Our target is a DNA alkylation repair enzyme-like protein from Rickettsiales, or possibly one domain of it: MDMEDLSRLITSEFNEEKFLVLAILIMQYQTAQDKEFLYNFYLNSIKHVNNWNLVDASAHHIIGAYLWDKEKDYLFTLTKSEILWERRIAIVVTWYFIKNNTLNTTFEIAKLLLNDKHDLMYKAVGWMLREAGKKDAKQ

We start from this nanobody, numbered sequentially rather than by an antibody scheme: QVQLQESGGGLVQPGGSLRLSCAASGFTFSIVSMRWYRQAPGEEREFVAFITDDGGVTNYADSVKGRFTISRDNGKNTLYLQMNSLKPEDTAVYFCVAVSPGGRKSWGQGTQVTVSS

Predicted complex (target, then binder):
Amino acid sequence: MDMEDLSRLITSEFNEEKFLVLAILIMQYQTAQDKEFLYNFYLNSIKHVNNWNLVDASAHHIIGAYLWDKEKDYLFTLTKSEILWERRIAIVVTWYFIKNNTLNTTFEIAKLLLNDKHDLMYKAVGWMLREAGKKDAKQ
Amino acid sequence: QVQLQESGGGLVQPGGSLRLSCAASGFTFSIVSMRWYRQAPGEEREFVAFITDDGGVTNYADSVKGRFTISRDNGKNTLYLQMNSLKPEDTAVYFCVAVSPGGRKSWGQGTQVTVSS
């Protein structure tokens, strides 16, 4: 399945087809020599990543892995998005950093999201803070 | 090609104020986050302030918090730093920095700020 096919399929009404695209992207990302291309594909498709399971399965694998050794300013822009899933991406991406023993970004992003009243945001922020707390206790 | 040109530096007495400007061209200014850094002689470059692409989030180094204000005008492709209550410790070359969504920094050439009696 080439990138043109993925670009079309990510716009599907069916969550399962979107999930398939994201699974393919994650697999390609792991071996790609041009990771920036796949990162930009994800960013250009972000409006179609529009369910909690799509976010939670993919965001840290692509955005987290790509920004790990780079400036994370983009995550801060996502915290103010009117789009729920972009705000969820901002915090769930930090799961990659937690797994790699970097906790400060989770705390910074969570602070900006404390006033977000959406139930799925409370759950995502709480989840990431618990993950960070587990890592911090071991340190 | 990203181009960032700082201006507004100069010599000022302690307690004084300066406003730095950074004119941006060669990229879409409204989609990038912006930062100010500074470098005193013999020191490493130090973070000063950060602003998101739409201005919705700002952050400051503790040493300047309450005294400096970062802002942007996306209609004029310009980043600003208002520096109040200046101290000799603020003496440095100040750099404008653009940060792409991919986390890549582009640096200006800097403008000198000197706080001295």
């Amino acid at each position: 399945m080439d990138m043109e096919d993925l670009s079309r399929l990510i716009t599907s009404e069916f969550n399962e087809e979107k999930f398939l695209v994201l699974a393919i992207l994650i697999m390609q990302y792991q071996t790609a020599q041009d990771k920036e291309f796949l990162y930009n594909f994800y960013l250009n498709s972000i409006k179609h990543v529009n369910n909690w399971n799509l976010v939670d399965a993919s965001a840290h694998h692509i955005i987290g892995a790509y920004l790990w050794d780079k400036e994370k300013d983009y995550l801060f822009t996502l915290t103010k998005s009117e789009i729920l899933w972009e705000r969820r991406i901002a915090i769930v991406v930090t799961w990659y950093f937690i797994k790699n023993n970097t906790l400060n970004t989770t705390f910074e992003i969570a602070k900006l999201l404390l006033n977000d009243k959406h139930d799925l945001m409370y759950k995502a922020v709480g989840w990431m803070l618990r993950e960070a707390g587990k890592k911090d206790a071991k340190q | 090609q990203v181009q960032l040109q700082e201006s507004g530096g100069g010599l000022v007495q302690p307690g004084g104020s300066l406003r730095l400007s950074c004119a941006a061209s060669g990229f879409t200014f409204s989609i990038v986050s912006m930062r100010w850094y500074r470098q005193a002689p013999g020191e490493e470059r130090e973070f000063v302030a950060f602003i998101t692409d739409d201005g919705g989030v700002t952050n400051y180094a503790d040493s300047v918090k309450g005294r400096f204000t970062i802002s942007r005008d996306n209609g004029k492709n310009t980043l600003y730093l208002q520096m109040n209550s200046l101290k000799p410790e603020d003496t440095a070359v100040y750099f404008c920095v653009a940060v792409s969504p991919g986390g890549r920094k582009s640096w200006g050439q800097g403008t000198q700020v000197t706080v001295s009696s």

The site is mostly helical. On the target, it runs from Glu36, Tyr39 and Leu43, through Tyr66, Leu67 and the loop residues Lys70 and Glu71, to Asp73, Tyr74, Phe76, Thr77, Lys80 and Leu112. Every structure and binding effect here is computed, not measured. Each substitution is made in the nanobody, on the best version so far, our working design.

We begin with Ser33 to Pro and Arg35 to Tyr in CDR1, plus Gly103 to Glu in CDR3. Ser33 rests on the target's Asp73, Arg35 forms salt bridges with Glu71 and Asp73, and Gly103 hydrogen-bonds to Glu71, backbone to backbone. The prediction: a far worse binder. No reliable pose emerges. Removing a positive charge and adding a negative one probably suits this acidic patch poorly, though we cannot separate the substitutions.

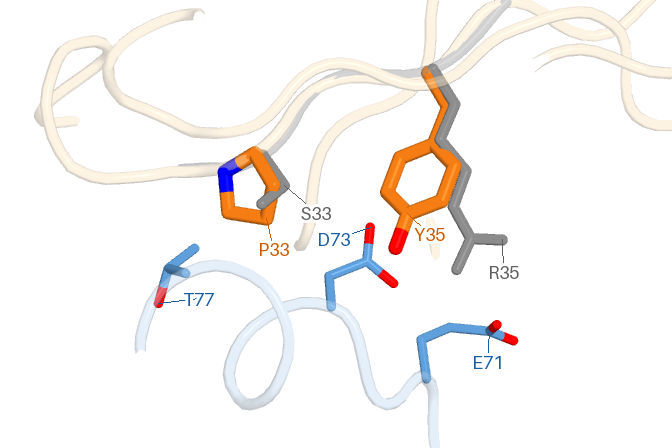
Arg35 to Tyr and Ser33 to Pro, overlaid on the earlier pose by Glu71, Asp73 and Thr77, with old side chains gray, new ones orange and target residues blue. Throughout, dashed lines are the polar contacts of just the one model drawn; the text counts only contacts that most of the models share.

Next comes Val99 to Arg in CDR3, where the valine lies against the target's Glu71 and Asp73. Predicted binding deteriorates relative to the working design. The pose is uncertain. Arginine complements those acids in charge, but may be too long for the space.

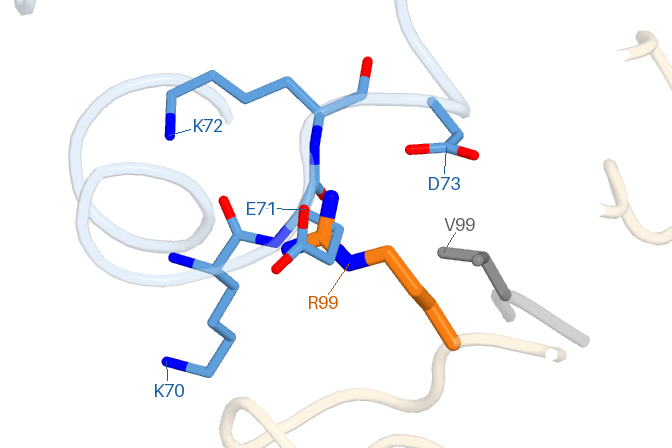
Val99 to Arg, overlaid on the earlier pose by the target's Lys70, Glu71, Lys72 and Asp73.

Now take Pro101 to Gly, also in CDR3. The proline touches the target's Tyr74, and its backbone hydrogen-bonds to Tyr39. Per the model, this probably lowers affinity sharply. We get no dependable pose; glycine presumably gives up nonpolar contact and loosens the loop.

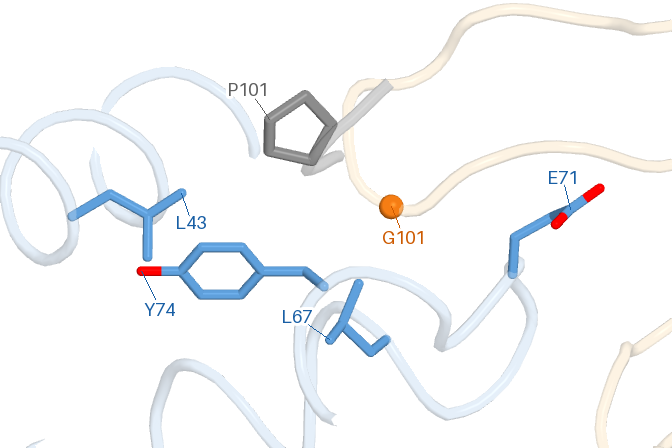
Pro101 to Gly, with the target's Leu43, Leu67, Glu71 and Tyr74.

In CDR2, we change Thr52 to Ile. The threonine sits against the target's Phe76 and Thr77. The modelled complex appears more stable than the working design's. Isoleucine keeps those contacts and reaches Lys80, while the nanobody's Ser33 gains a hydrogen bond to Asp73. A larger, greasier side chain seems to cover this helix face better. We carry Ile52 forward.

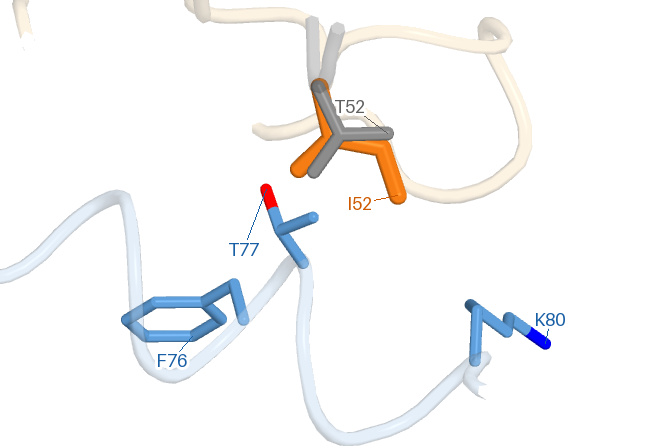
Thr52 to Ile, with the target's Phe76, Thr77 and Lys80.

Back at the valine beside the target's Glu71 and Asp73, we try Val99 to His. Our model suggests that this severely hinders recognition. It cannot place the mutant with confidence. Both a ring and a long chain have now cost us here, which suggests limited room.

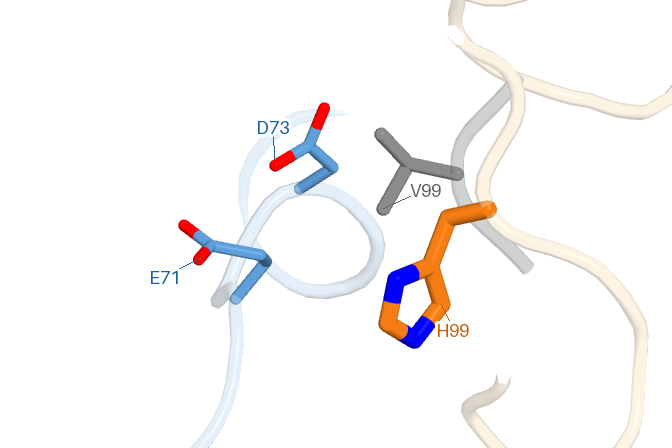
Val99 to His, overlaid on the earlier pose by the target's Glu71 and Asp73.

The next mutant combines Arg35 to Asn, Phe50 to Met and Gly103 to Arg. Arg35 pairs with the target's Glu71 and Asp73, Phe50 in CDR2 leans on Phe76, and Gly103 bonds to the Glu71 backbone. The predicted result is a much poorer binder, without a settled pose. Lost salt bridges, lost aromatic contact or crowding could each be responsible.

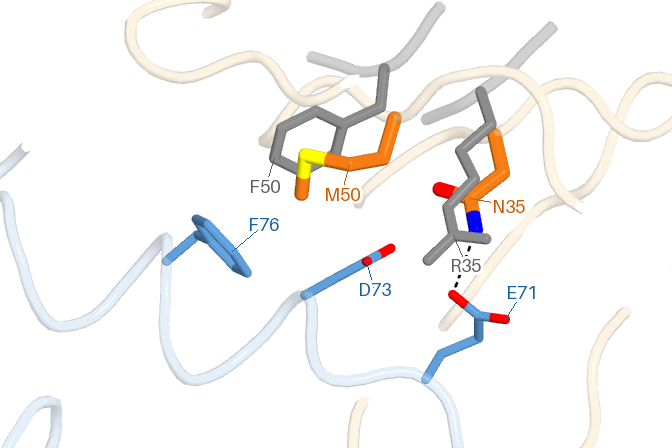
Arg35 to Asn and Phe50 to Met, with the target's Glu71, Asp73 and Phe76.

What about Arg35 to Tyr alone, at the residue bridging the target's Glu71 and Asp73? Computed binding falls far below that of the working design, and no pose is convincing. Tyrosine offers bulk and a hydroxyl, but the acids probably need the charge.

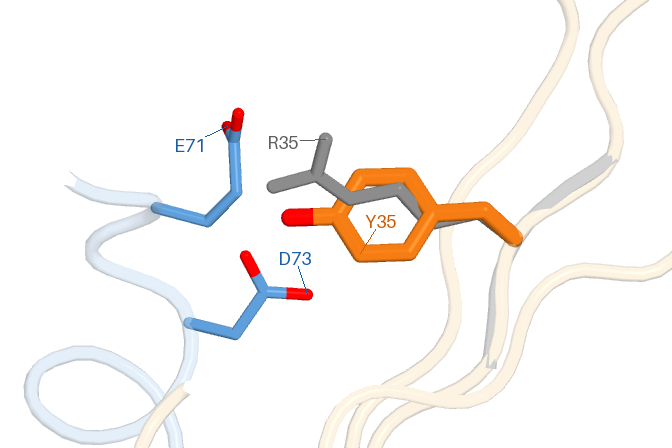
Arg35 to Tyr, overlaid on the earlier pose by the target's Glu71 and Asp73.

We turn to Ser33 to Phe, Pro101 to Val and Arg104 to Tyr. Ser33 hydrogen-bonds to the target's Asp73, Pro101 meets Tyr39 and Tyr74, and Arg104 in CDR3 forms a salt bridge with Glu36. According to the model, affinity probably drops steeply. The pose is unresolved. Phenylalanine cannot replace serine's hydrogen bond and may crowd Asp73, but the blame could lie with any of the three.

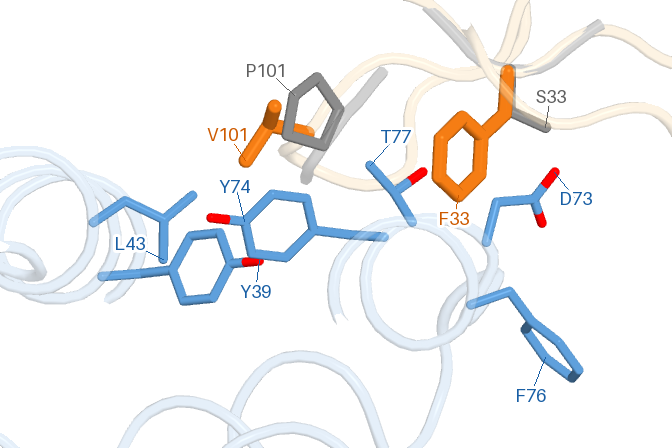
Pro101 to Val and Ser33 to Phe, overlaid on the earlier pose by the target's Tyr39, Leu43, Asp73, Tyr74, Phe76 and Thr77.

Another mutant brings together Ser30 to Arg, Ile52 to Thr and Lys105 to Phe. Ser30 in CDR1 has no lasting contact, Ile52 covers the target's Phe76, Thr77 and Lys80, and Lys105 in CDR3 forms a salt bridge with Glu71. This complex appears far less stable in the model, with no trustworthy pose. It undoes our earlier gain and removes a charge partner of Glu71, and both may matter.

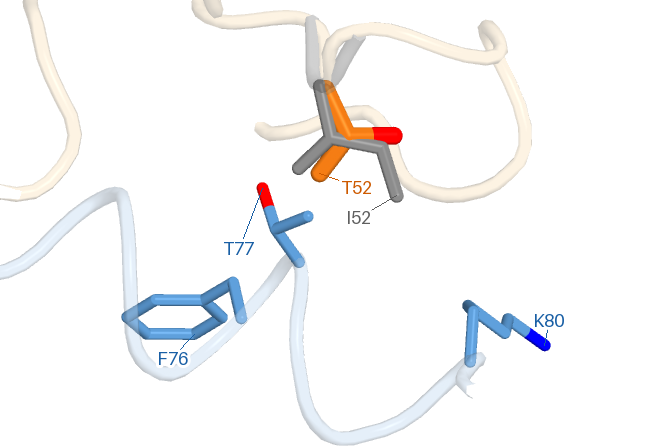
Ile52 to Thr, overlaid on the earlier pose by the target's Phe76, Thr77 and Lys80.

Now consider Gly56 to Arg, at a CDR2 residue that only grazes the target's Lys80. Our model suggests that recognition is essentially unaffected. The arginine lies along Lys80 and hydrogen-bonds to its backbone, but repulsion between like charges may offset that. We keep the glycine.

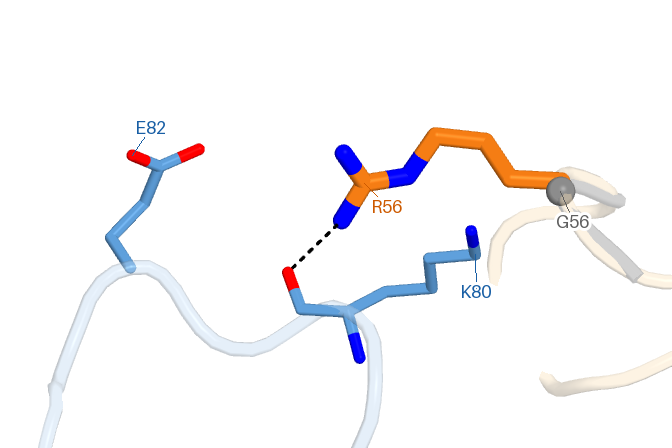
Gly56 to Arg, with the target's Lys80 and Glu82.

Here is Gly103 to Arg by itself, where the nanobody's backbone bonds to that of the target's Glu71. The prediction: a much weaker binder. No clear pose is found. Such a close approach may leave no room for a large side chain, or may need a backbone shape that glycine adopts most easily.

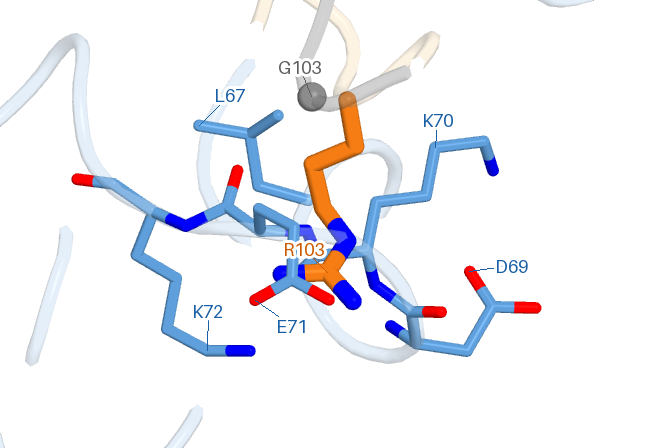
Gly103 to Arg, overlaid on the earlier pose by the target's Leu67, Asp69, Lys70, Glu71 and Lys72.

We revisit the proline that meets the target's Tyr39 and Tyr74, with Pro101 to Ile. Predicted binding improves over the working design. Isoleucine preserves both the backbone hydrogen bond and the Tyr74 contact, and extends to Leu43. Set beside glycine, this suggests that nonpolar bulk matters more here than proline's ring. Ile101 stays.

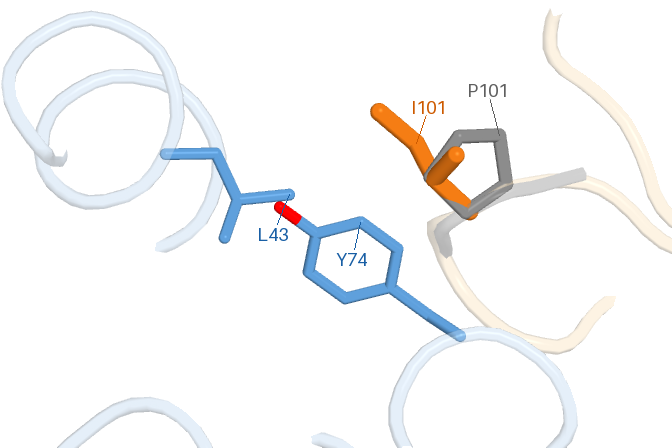
Pro101 to Ile, with the target's Leu43 and Tyr74.

Then we combine Met34 to Ser, Gly56 to Ser and Arg104 to Tyr. Met34 in CDR1 makes no steady contact, nor by now does Arg104, and Gly56 just brushes the target's Lys80. Per the model, the combination probably boosts affinity. Tyr104 hydrogen-bonds to the target's Tyr66 and lies against Lys70, while neither serine adds contact. Elsewhere, the nanobody's Val32 settles onto Asp73 and Tyr74, and Ile52 lets go of Phe76 and Lys80. The tyrosine is a plausible contributor, but no mutant isolates it. All three go forward.

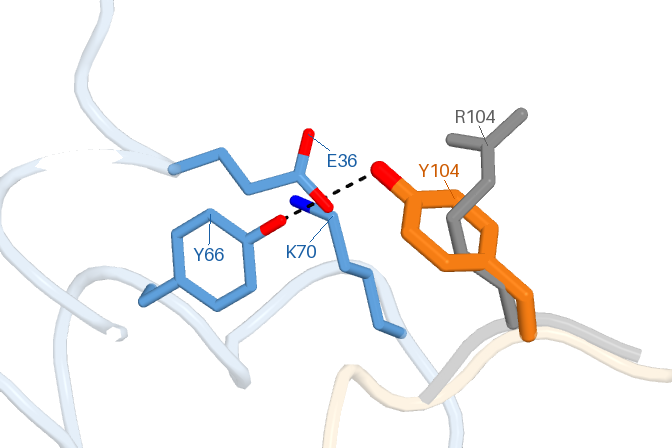
Arg104 to Tyr, with the target's Glu36, Tyr66 and Lys70.

Next is Arg35 to Gln, again at the partner of the target's Glu71 and Asp73. The computed complex appears much less stable than the working design's, and its pose is in doubt. Glutamine can donate hydrogen bonds, but it is shorter and neutral, which apparently does not suffice.

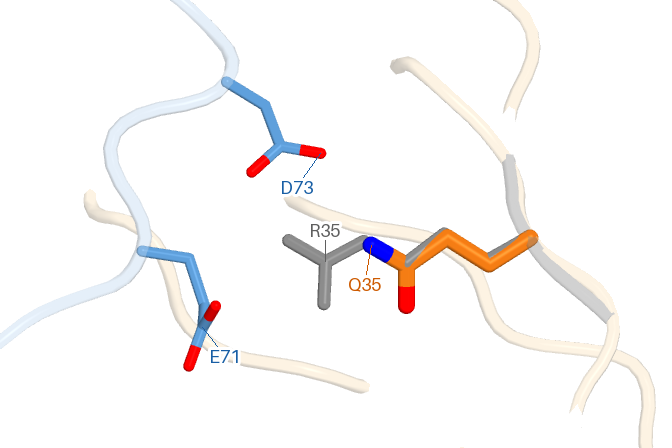
Arg35 to Gln, overlaid on the earlier pose by the target's Glu71 and Asp73.

We also try Arg35 to Tyr in this newer background, where the arginine still pairs with both acids. Our model suggests that this greatly hinders recognition, again leaving no credible pose. The gains elsewhere do not seem to cover the lost salt bridges.

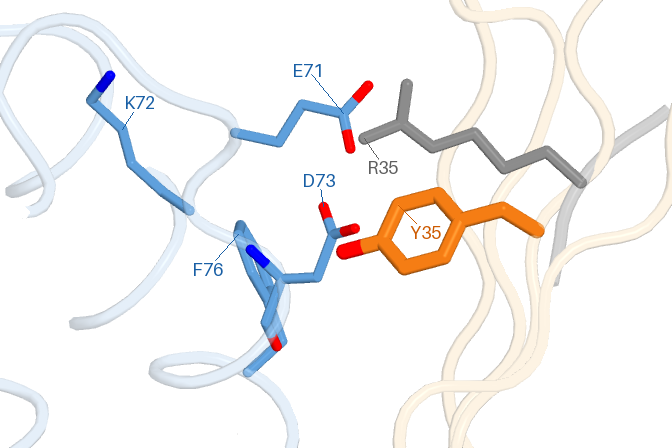
Arg35 to Tyr, with the target's Glu71, Lys72, Asp73 and Phe76.

Our best design therefore carries Met34 to Ser, Thr52 to Ile, Gly56 to Ser, Pro101 to Ile and Arg104 to Tyr. It is predicted to bind far better than the starting nanobody, with a confidently modelled interface: QVQLQESGGGLVQPGGSLRLSCAASGFTFSIVSSRWYRQAPGEEREFVAFIIDDGSVTNYADSVKGRFTISRDNGKNTLYLQMNSLKPEDTAVYFCVAVSIGGYKSWGQGTQVTVSS

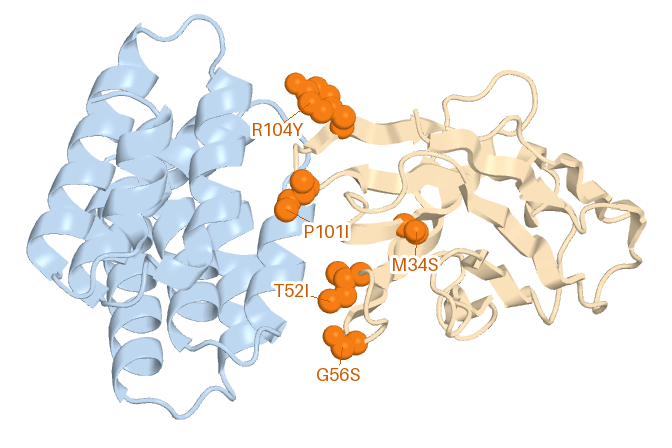
The final complex, with the target pale blue, the nanobody pale orange and the substituted side chains as orange spheres.

So what does this target want? At its acidic Glu71 and Asp73, the predictions favor a binder with Arg35, a compact Val99, and Gly103 for the backbone contact. Ser33 and Lys105 supply further polar pairing, though neither was changed alone.

Around that center, they favor branched nonpolar side chains: Ile101 against the target's Leu43 and Tyr74, and Ile52 against Thr77. The binder's Phe50 covers Phe76, Val57 meets Lys80 and Leu112, and Tyr104 reaches Tyr66 and Lys70, although their individual worth is untested. What the predictions advise against is a neutral residue at binder position 35, bulk at 99 or 103, and a missing side chain at 101.